Designing a minibinder against a bacterial 4a-hydroxytetrahydrobiopterin dehydratase

The surface covered on this bacterial 4a-hydroxytetrahydrobiopterin dehydratase was mostly one face of a helix, where glycines left flat stretches between larger side chains, together with a nearby strand and the end of the chain. A 90-residue minibinder met it with a helix, strands and loops. All structures and outcomes here were computed predictions, and none came from an assay.

Target sequence: MDKLTEEQINESMSSLPGWKHESGSIKKVFKTSSYPASMGFVTAIGGYCQKRNHHPDYILMKFKEVEVSFSTHSAGGITENDIEIARDLEKIPI

Starting binder: GEIYSKEELKALAAEYAKSPEDEEPVKAVLEGFYNLLEIVDESERIRIDFDKSGDNVRVTGTFENDPDLPFTITSNLKMKVIQAFALKVQ

Predicted structure:
Amino acid sequence: MDKLTEEQINESMSSLPGWKHESGSIKKVFKTSSYPASMGFVTAIGGYCQKRNHHPDYILMKFKEVEVSFSTHSAGGITENDIEIARDLEKIPI
Amino acid sequence: GEIYSKEELKALAAEYAKSPEDEEPVKAVLEGFYNLLEIVDESERIRIDFDKSGDNVRVTGTFENDPDLPFTITSNLKMKVIQAFALKVQ
């Protein structure tokens, strides 16, 4: 999977509200209604990334926030896999 | 651990809604697995293993159709911090 150019990333990100390109990764902070809601959301994210065999740089859970960061280490940057996962995470109910 | 369908997870989570509040994290994790199966494949089943050590709860999910790709979530019940680890089996 080939590394995306800055222009390709910007174009893809235009349809992903709240996502930002930062330090070689794409990232979003999801707001949740409670600590249990955050736990449930992280559960779904983790399972989905495992099913896709494409894992985040990290998932950071706070009380009412979940931050995710994605990149493709083997490509040295952002690939279409990272973008696709971001799109799919937006489908998970919070 | 036992293996669950999406419908069984919904029923199990509802059963935990009747439990003491200290089981709220278990209910939330079960609802998370339910939501996961909503977007993966509604016919997919997942094995769920709980492992508690002190204040830490480790939950491992294993897809029936991808048994070599388990994933594990660890939560500390007192710190309200969870780290989700997606495991790649090589």

The binder's second helix ran from target P36 to Y48 and K51, while its fourth strand lay against target T43, G46, G47 and Q50. Each round mutated the template, meaning the best design so far, and was judged against it.

Round 1. The mutation was F to H at position 33, in the second helix, where the phenylalanine had rested on target T43. The variant's predicted affinity for the target decreased, and the template was kept. No reliable pose emerged, but a smaller, more polar ring probably made a poorer cover for the threonine's methyl group.

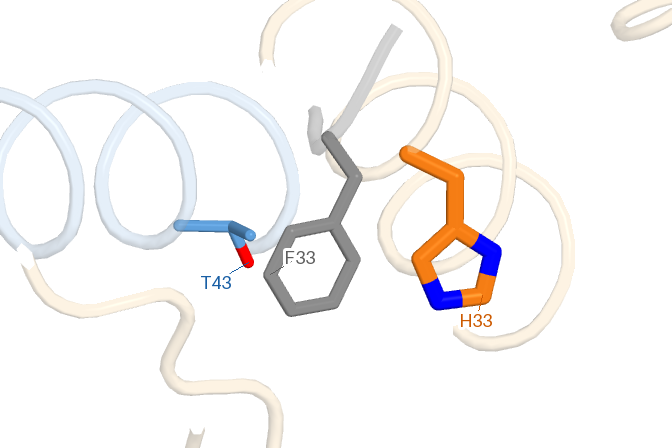
F to H at position 33 overlaid on the earlier pose near target T43, with the old side chain gray, the new one orange and target residues blue. Dashes in these pictures mark polar contacts in a single prediction; the text goes by what most predictions agree on, which may be fewer bonds.

Round 2. I to M at position 82 changed a loop residue that had touched target M61. According to the prediction, this made the binder better at holding the target, and the variant became the template. The methionine reached target M39 and V42 as well as M61, suggesting that a longer, flexible chain fitted this hydrophobic patch more fully.

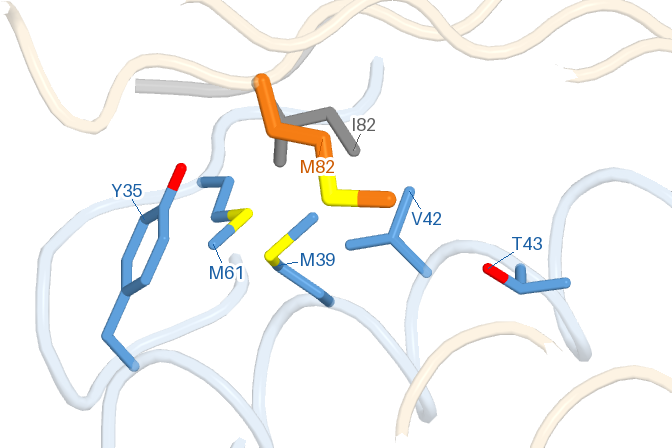
I to M at position 82, with target Y35, M39, V42, T43 and M61.

Round 3. P to F at position 25 replaced a second-helix residue that had leaned on target M39. In a word, the predicted result was better, and the mutation was carried forward. The phenylalanine only grazed M39, so its own contacts did not explain the gain. Elsewhere, binder A28 reached M39 and binder N35 hydrogen-bonded to the backbone of target P93, while binder F63 and K80 lost packing on target G47 and Y35, respectively.

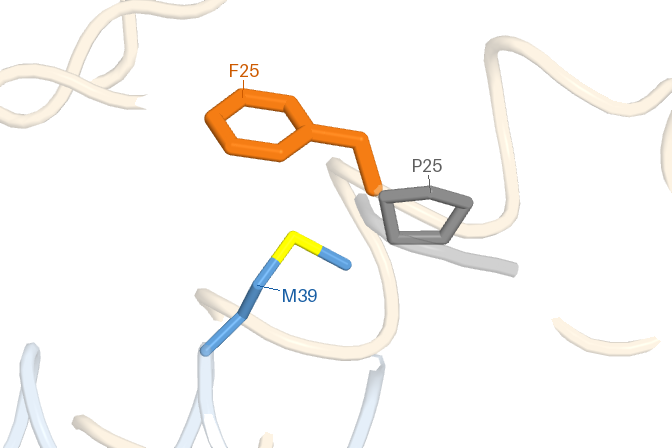
P to F at position 25, beside target M39.

Round 4. I to L at position 39 came with A to E at position 86. The helical isoleucine had contacted target Y48, K91 and I92, and the loop alanine target Q50. The binder bearing both was predicted to perform like the template, which stayed. Leucine kept the same partners, whereas glutamate found no lasting one. Both mutations may have been harmless, or their effects may have cancelled.

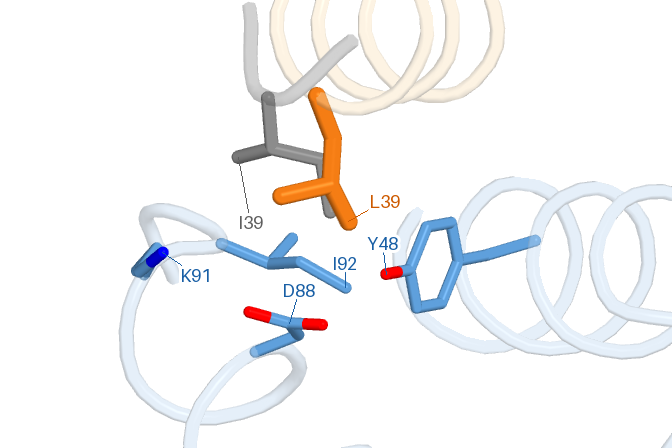
I to L at position 39, with target Y48, D88, K91 and I92.

Round 5. I to Y at position 39 altered the same isoleucine, seated against target Y48, K91 and I92. Of the two designs, the better predicted binder was the template, by far. The variant could not be placed with confidence. A bulky, rigid ring was probably too much for a site that had accommodated isoleucine and leucine.

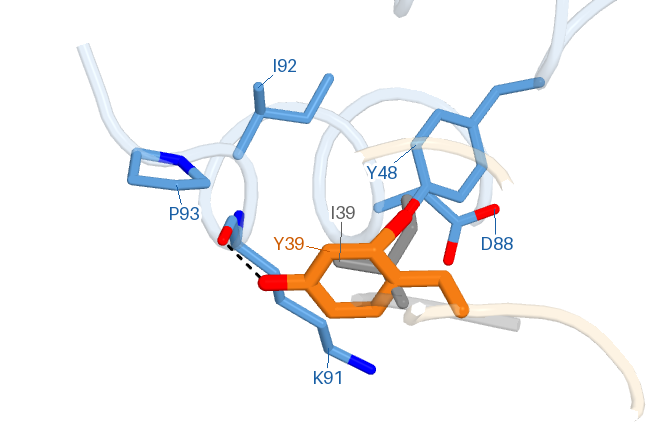
I to Y at position 39, with target Y48, K91, I92 and P93.

Round 6. G to F at position 32 accompanied N to A at position 35, both in the second helix. The glycine had brushed target G40, T43 and A44, and the asparagine had touched target P93 and hydrogen-bonded to its backbone. Engineered into the template, the pair greatly loosened predicted binding and was dropped. No trustworthy pose resulted. The ring may have wedged the helices apart, although the lost hydrogen bond could also have mattered.

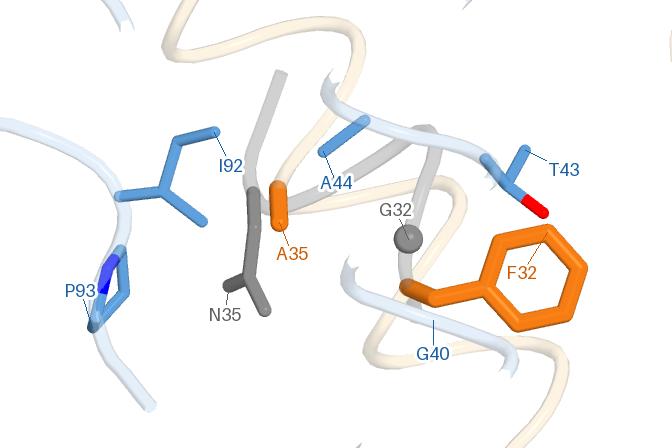
G to F at position 32 and N to A at position 35, with target G40, T43, A44, I92 and P93.

Round 7. F to M at position 25 was paired with F to H at position 71. Binder F25 had skimmed target M39, while F71, on the fourth strand, had covered target T43, G46, G47 and Q50. Computed affinity decreased sharply, and the template stood. The pose was uncertain. Histidine may have suited the flat glycine surface poorly, but neither mutation could be blamed alone.

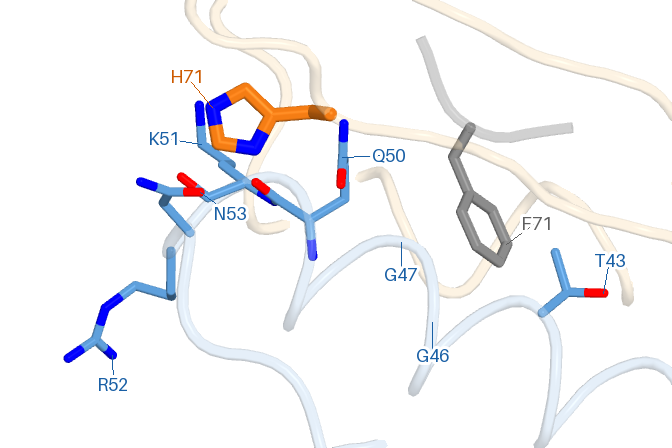
F to H at position 71 overlaid on the earlier pose, near target T43, G46, G47 and Q50.

Round 8. D to W at position 66 replaced a loop aspartate that had formed a salt bridge with target K51. According to the prediction, this made the binder much worse at holding the target, and it was discarded. There was no dependable pose, but losing the charge pair, adding so much bulk, or both could account for the result.

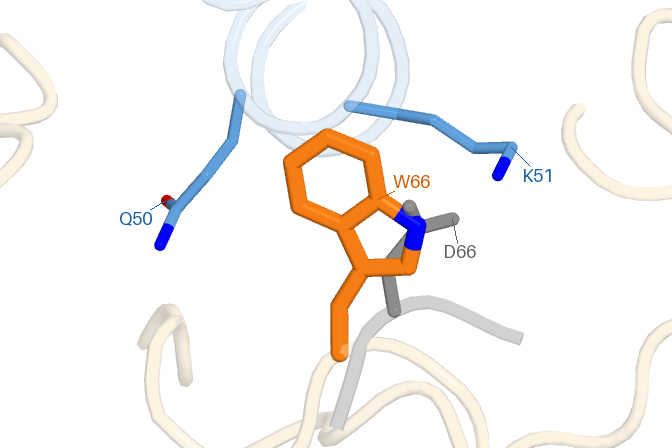
D to W at position 66, with target Q50 and K51.

Round 9. K to A at position 80 shortened a loop residue whose backbone had hydrogen-bonded to target Y35. Put briefly, the predicted result was far worse, so lysine stayed. Alanine scarcely reached Y35, and binder A86 left target Q50. Since alanine has the same backbone groups, the lysine side chain had presumably helped position the loop.

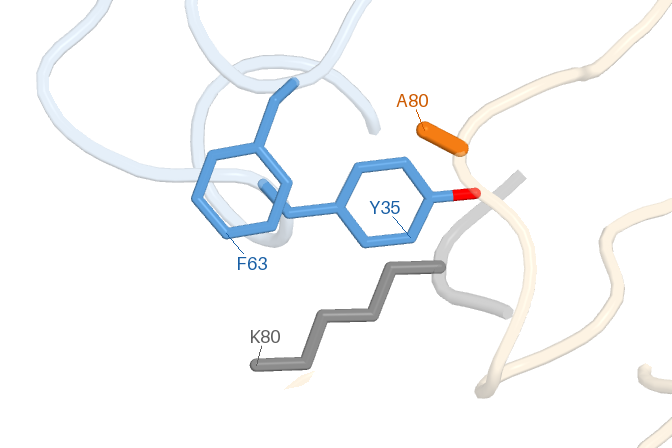
K to A at position 80 near target Y35 and F63, with the old binder overlaid on the new pose.

Round 10. I to L at position 39 was combined with S to F at position 75. The isoleucine had sat against target Y48, K91 and I92, while the serine, on the fourth strand, had no stable partner. The binder bearing both far outperformed the template in the prediction and replaced it. Leucine kept the same neighbours, and phenylalanine settled on target M39, V42 and M61. The pose shifted, bringing binder V29, I73 and N76 to target M39, V42 and Y35, respectively, at the cost of contacts including binder N35's hydrogen bond. Given round 4, filling the hydrophobic patch seemed the likelier cause, though this pair did not isolate it.

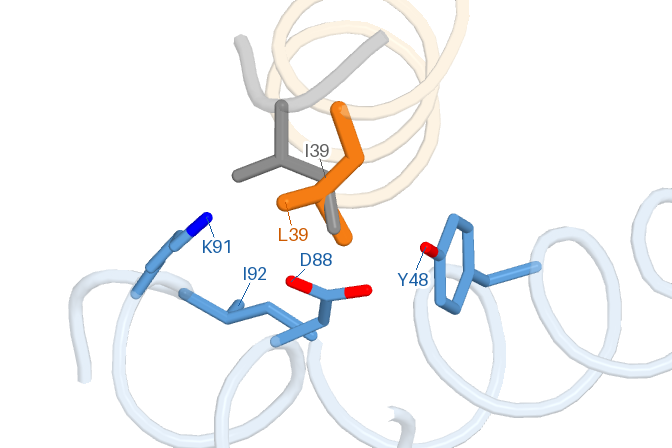
I to L at position 39, among target Y48, D88, K91 and I92.

Round 11. F to R at position 75 exchanged the ring lying on target M39, V42 and M61. Of the two designs, the template was the better predicted binder and was retained. Arginine made only glancing contact with M39, and the pose moved again. Its charged tip was probably ill suited to this nonpolar patch.

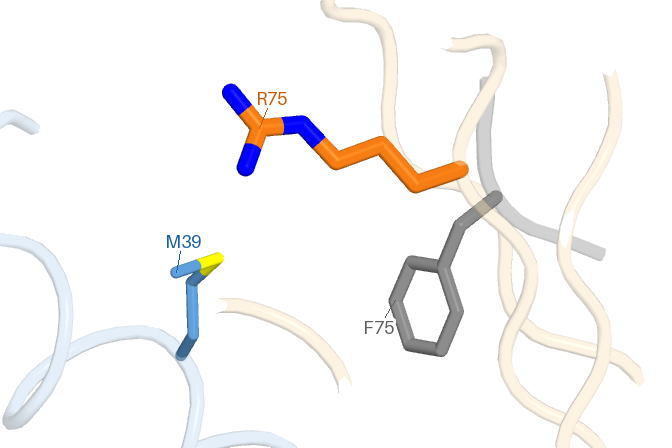
F to R at position 75 near target M39, with the old binder overlaid on the new pose.

Round 12. D to N at position 22 neutralized a loop residue with no persistent target contact. Engineered into the template, the mutation tightened predicted binding and was adopted. Asparagine also stayed clear of the target, so the contacts offered no explanation. An effect on charge balance or loop shape was possible.

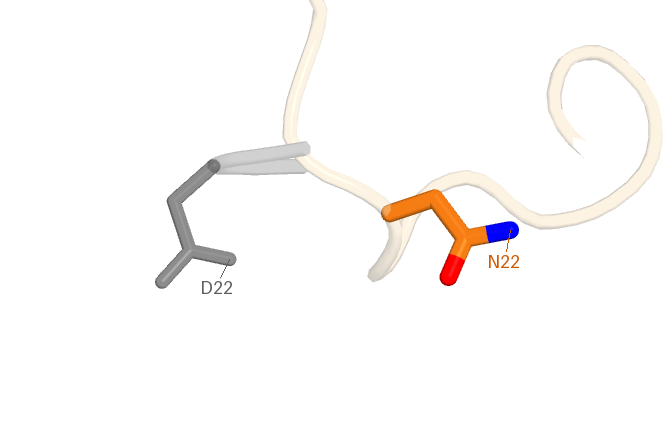
D to N at position 22, with the old binder overlaid on the new pose and no target residue near enough to draw.

Round 13. F to A at position 25 trimmed a ring that by now rested on target M39. The variant's predicted affinity decreased, and phenylalanine remained. Alanine still touched M39, but binder F85 lost target V42. Because alanine favors helices, this hinted that the gain in round 3 involved the large side chain and went beyond removing a proline.

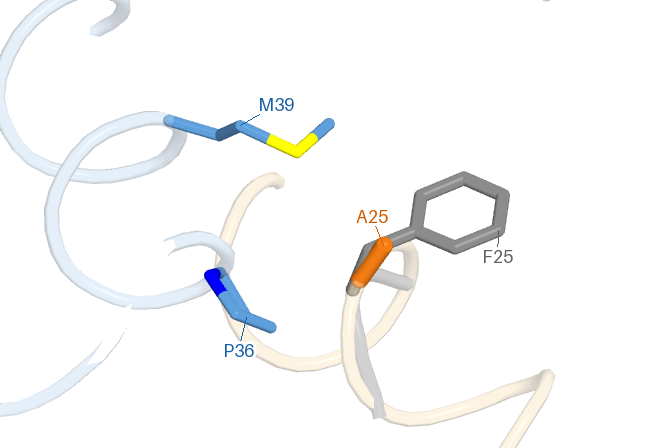
F to A at position 25, with target P36 and M39.

Round 14. F to S at position 75 restored the original residue in place of the ring on target M39, V42 and M61. According to the prediction, the binder became far worse at holding the target, and the template stayed. Serine hydrogen-bonded to target Y35 and touched M39, but binder L77, M82 and Q83 lost contacts with target M39, L60 and M61, respectively. This reversal isolated the value of the ring, which probably both filled the patch and supported the following loop.

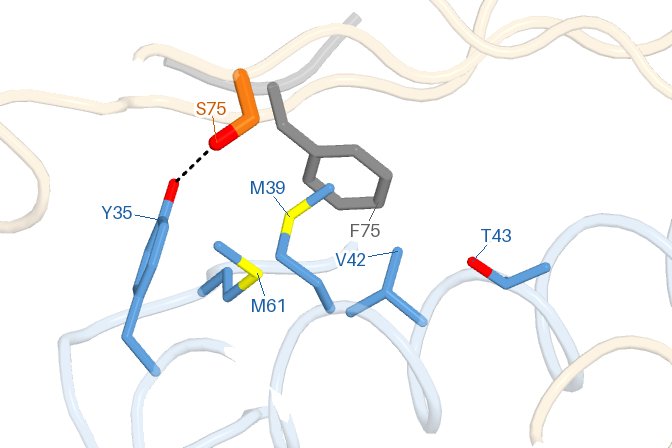
F to S at position 75, with target Y35, M39, V42, T43 and M61.

Round 15. L to S at position 36 came with K to Q at position 80. The helical leucine had covered target G47 and Y48, and the lysine had lain against target Y35 and F63, pairing backbones with the latter. The binder bearing both fell far short of the template in the prediction and was set aside. Serine touched G47 and hydrogen-bonded to the backbone of target A44 and Y48, glutamine hardly met Y35, and binder F75 lost target V42 and M61. New hydrogen bonds apparently could not repay the lost packing, though each mutation's share was unknown.

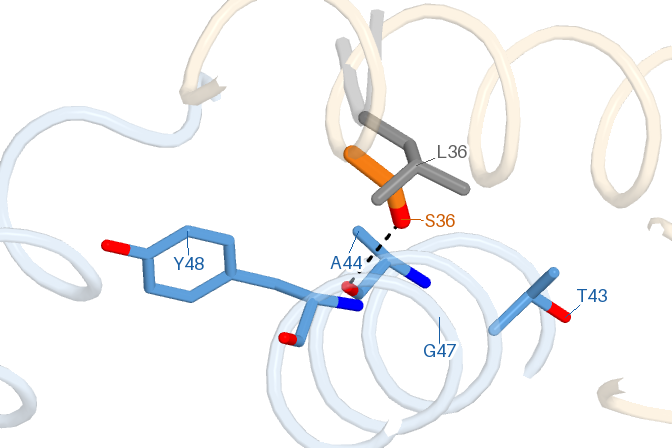
L to S at position 36, with target T43, A44, G47 and Y48.

Round 16. F to Y at position 71 added a hydroxyl to the ring over target G46, G47 and Q50. Of the two designs, neither was the better predicted binder, so the template was unchanged. Tyrosine kept those contacts and hydrogen-bonded to the backbone of target T43. That bond may only have offset the cost of taking the hydroxyl out of water.

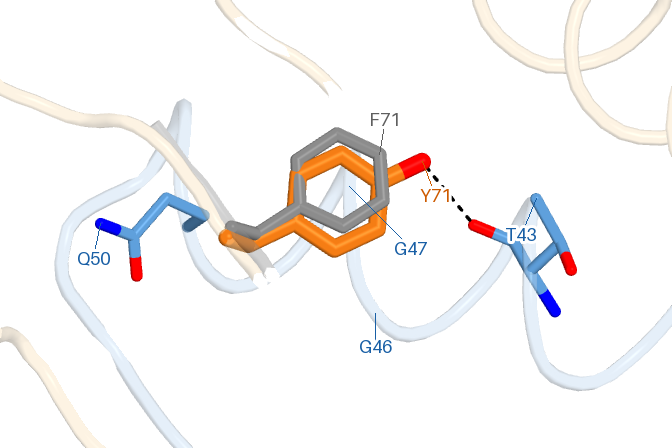
F to Y at position 71, with target T43, G46, G47 and Q50.

Round 17. L to M at position 39 changed the side chain against target Y48, K91 and I92. Engineered into the template, the mutation preserved predicted binding but was not adopted. Methionine traded target K91 for D88, while binder M82 and F85 lost some packing. The site seemed to accept several aliphatic shapes of similar size.

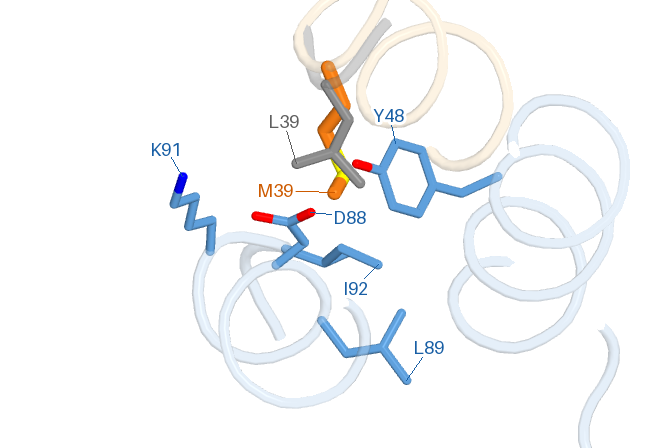
L to M at position 39, with target Y48, D88, L89, K91 and I92.

The best design was the template from round 12, predicted to bind far better than the start and with a confidently modelled interface. It carried D to N at position 22, P to F at 25, I to L at 39, S to F at 75 and I to M at 82.

Final binder: GEIYSKEELKALAAEYAKSPENEEFVKAVLEGFYNLLELVDESERIRIDFDKSGDNVRVTGTFENDPDLPFTITFNLKMKVMQAFALKVQ

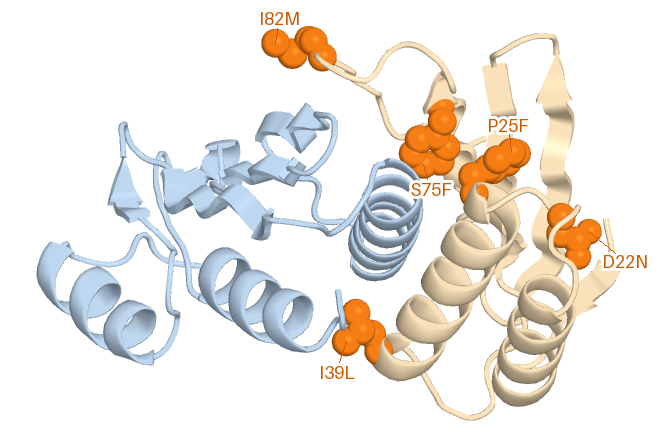
The final complex, with the target pale blue, the binder pale orange and side chains that differ from the start as orange spheres.

Above all, the predictions favored hydrophobic cover for target M39, V42 and M61, best supplied by phenylalanine at binder position 75. Nearby, they preferred methionine at binder position 82 and phenylalanine at 25. Target G46 and G47 accepted phenylalanine or tyrosine at binder position 71, and the site by target Y48 and I92 took a medium-sized nonpolar chain at binder position 39. Asparagine was preferred at 22, for reasons the contacts did not reveal.

The predictions also favored keeping binder F33 on target T43, binder D66 opposite target K51, and binder K80 beside target Y35 and F63. Paired mutations suggested, less firmly, keeping binder position 32 small and 36 hydrophobic. They disfavored tyrosine at 39 and, more broadly, exchanging a well-seated nonpolar side chain for a small polar or a charged one, even when a new hydrogen bond appeared.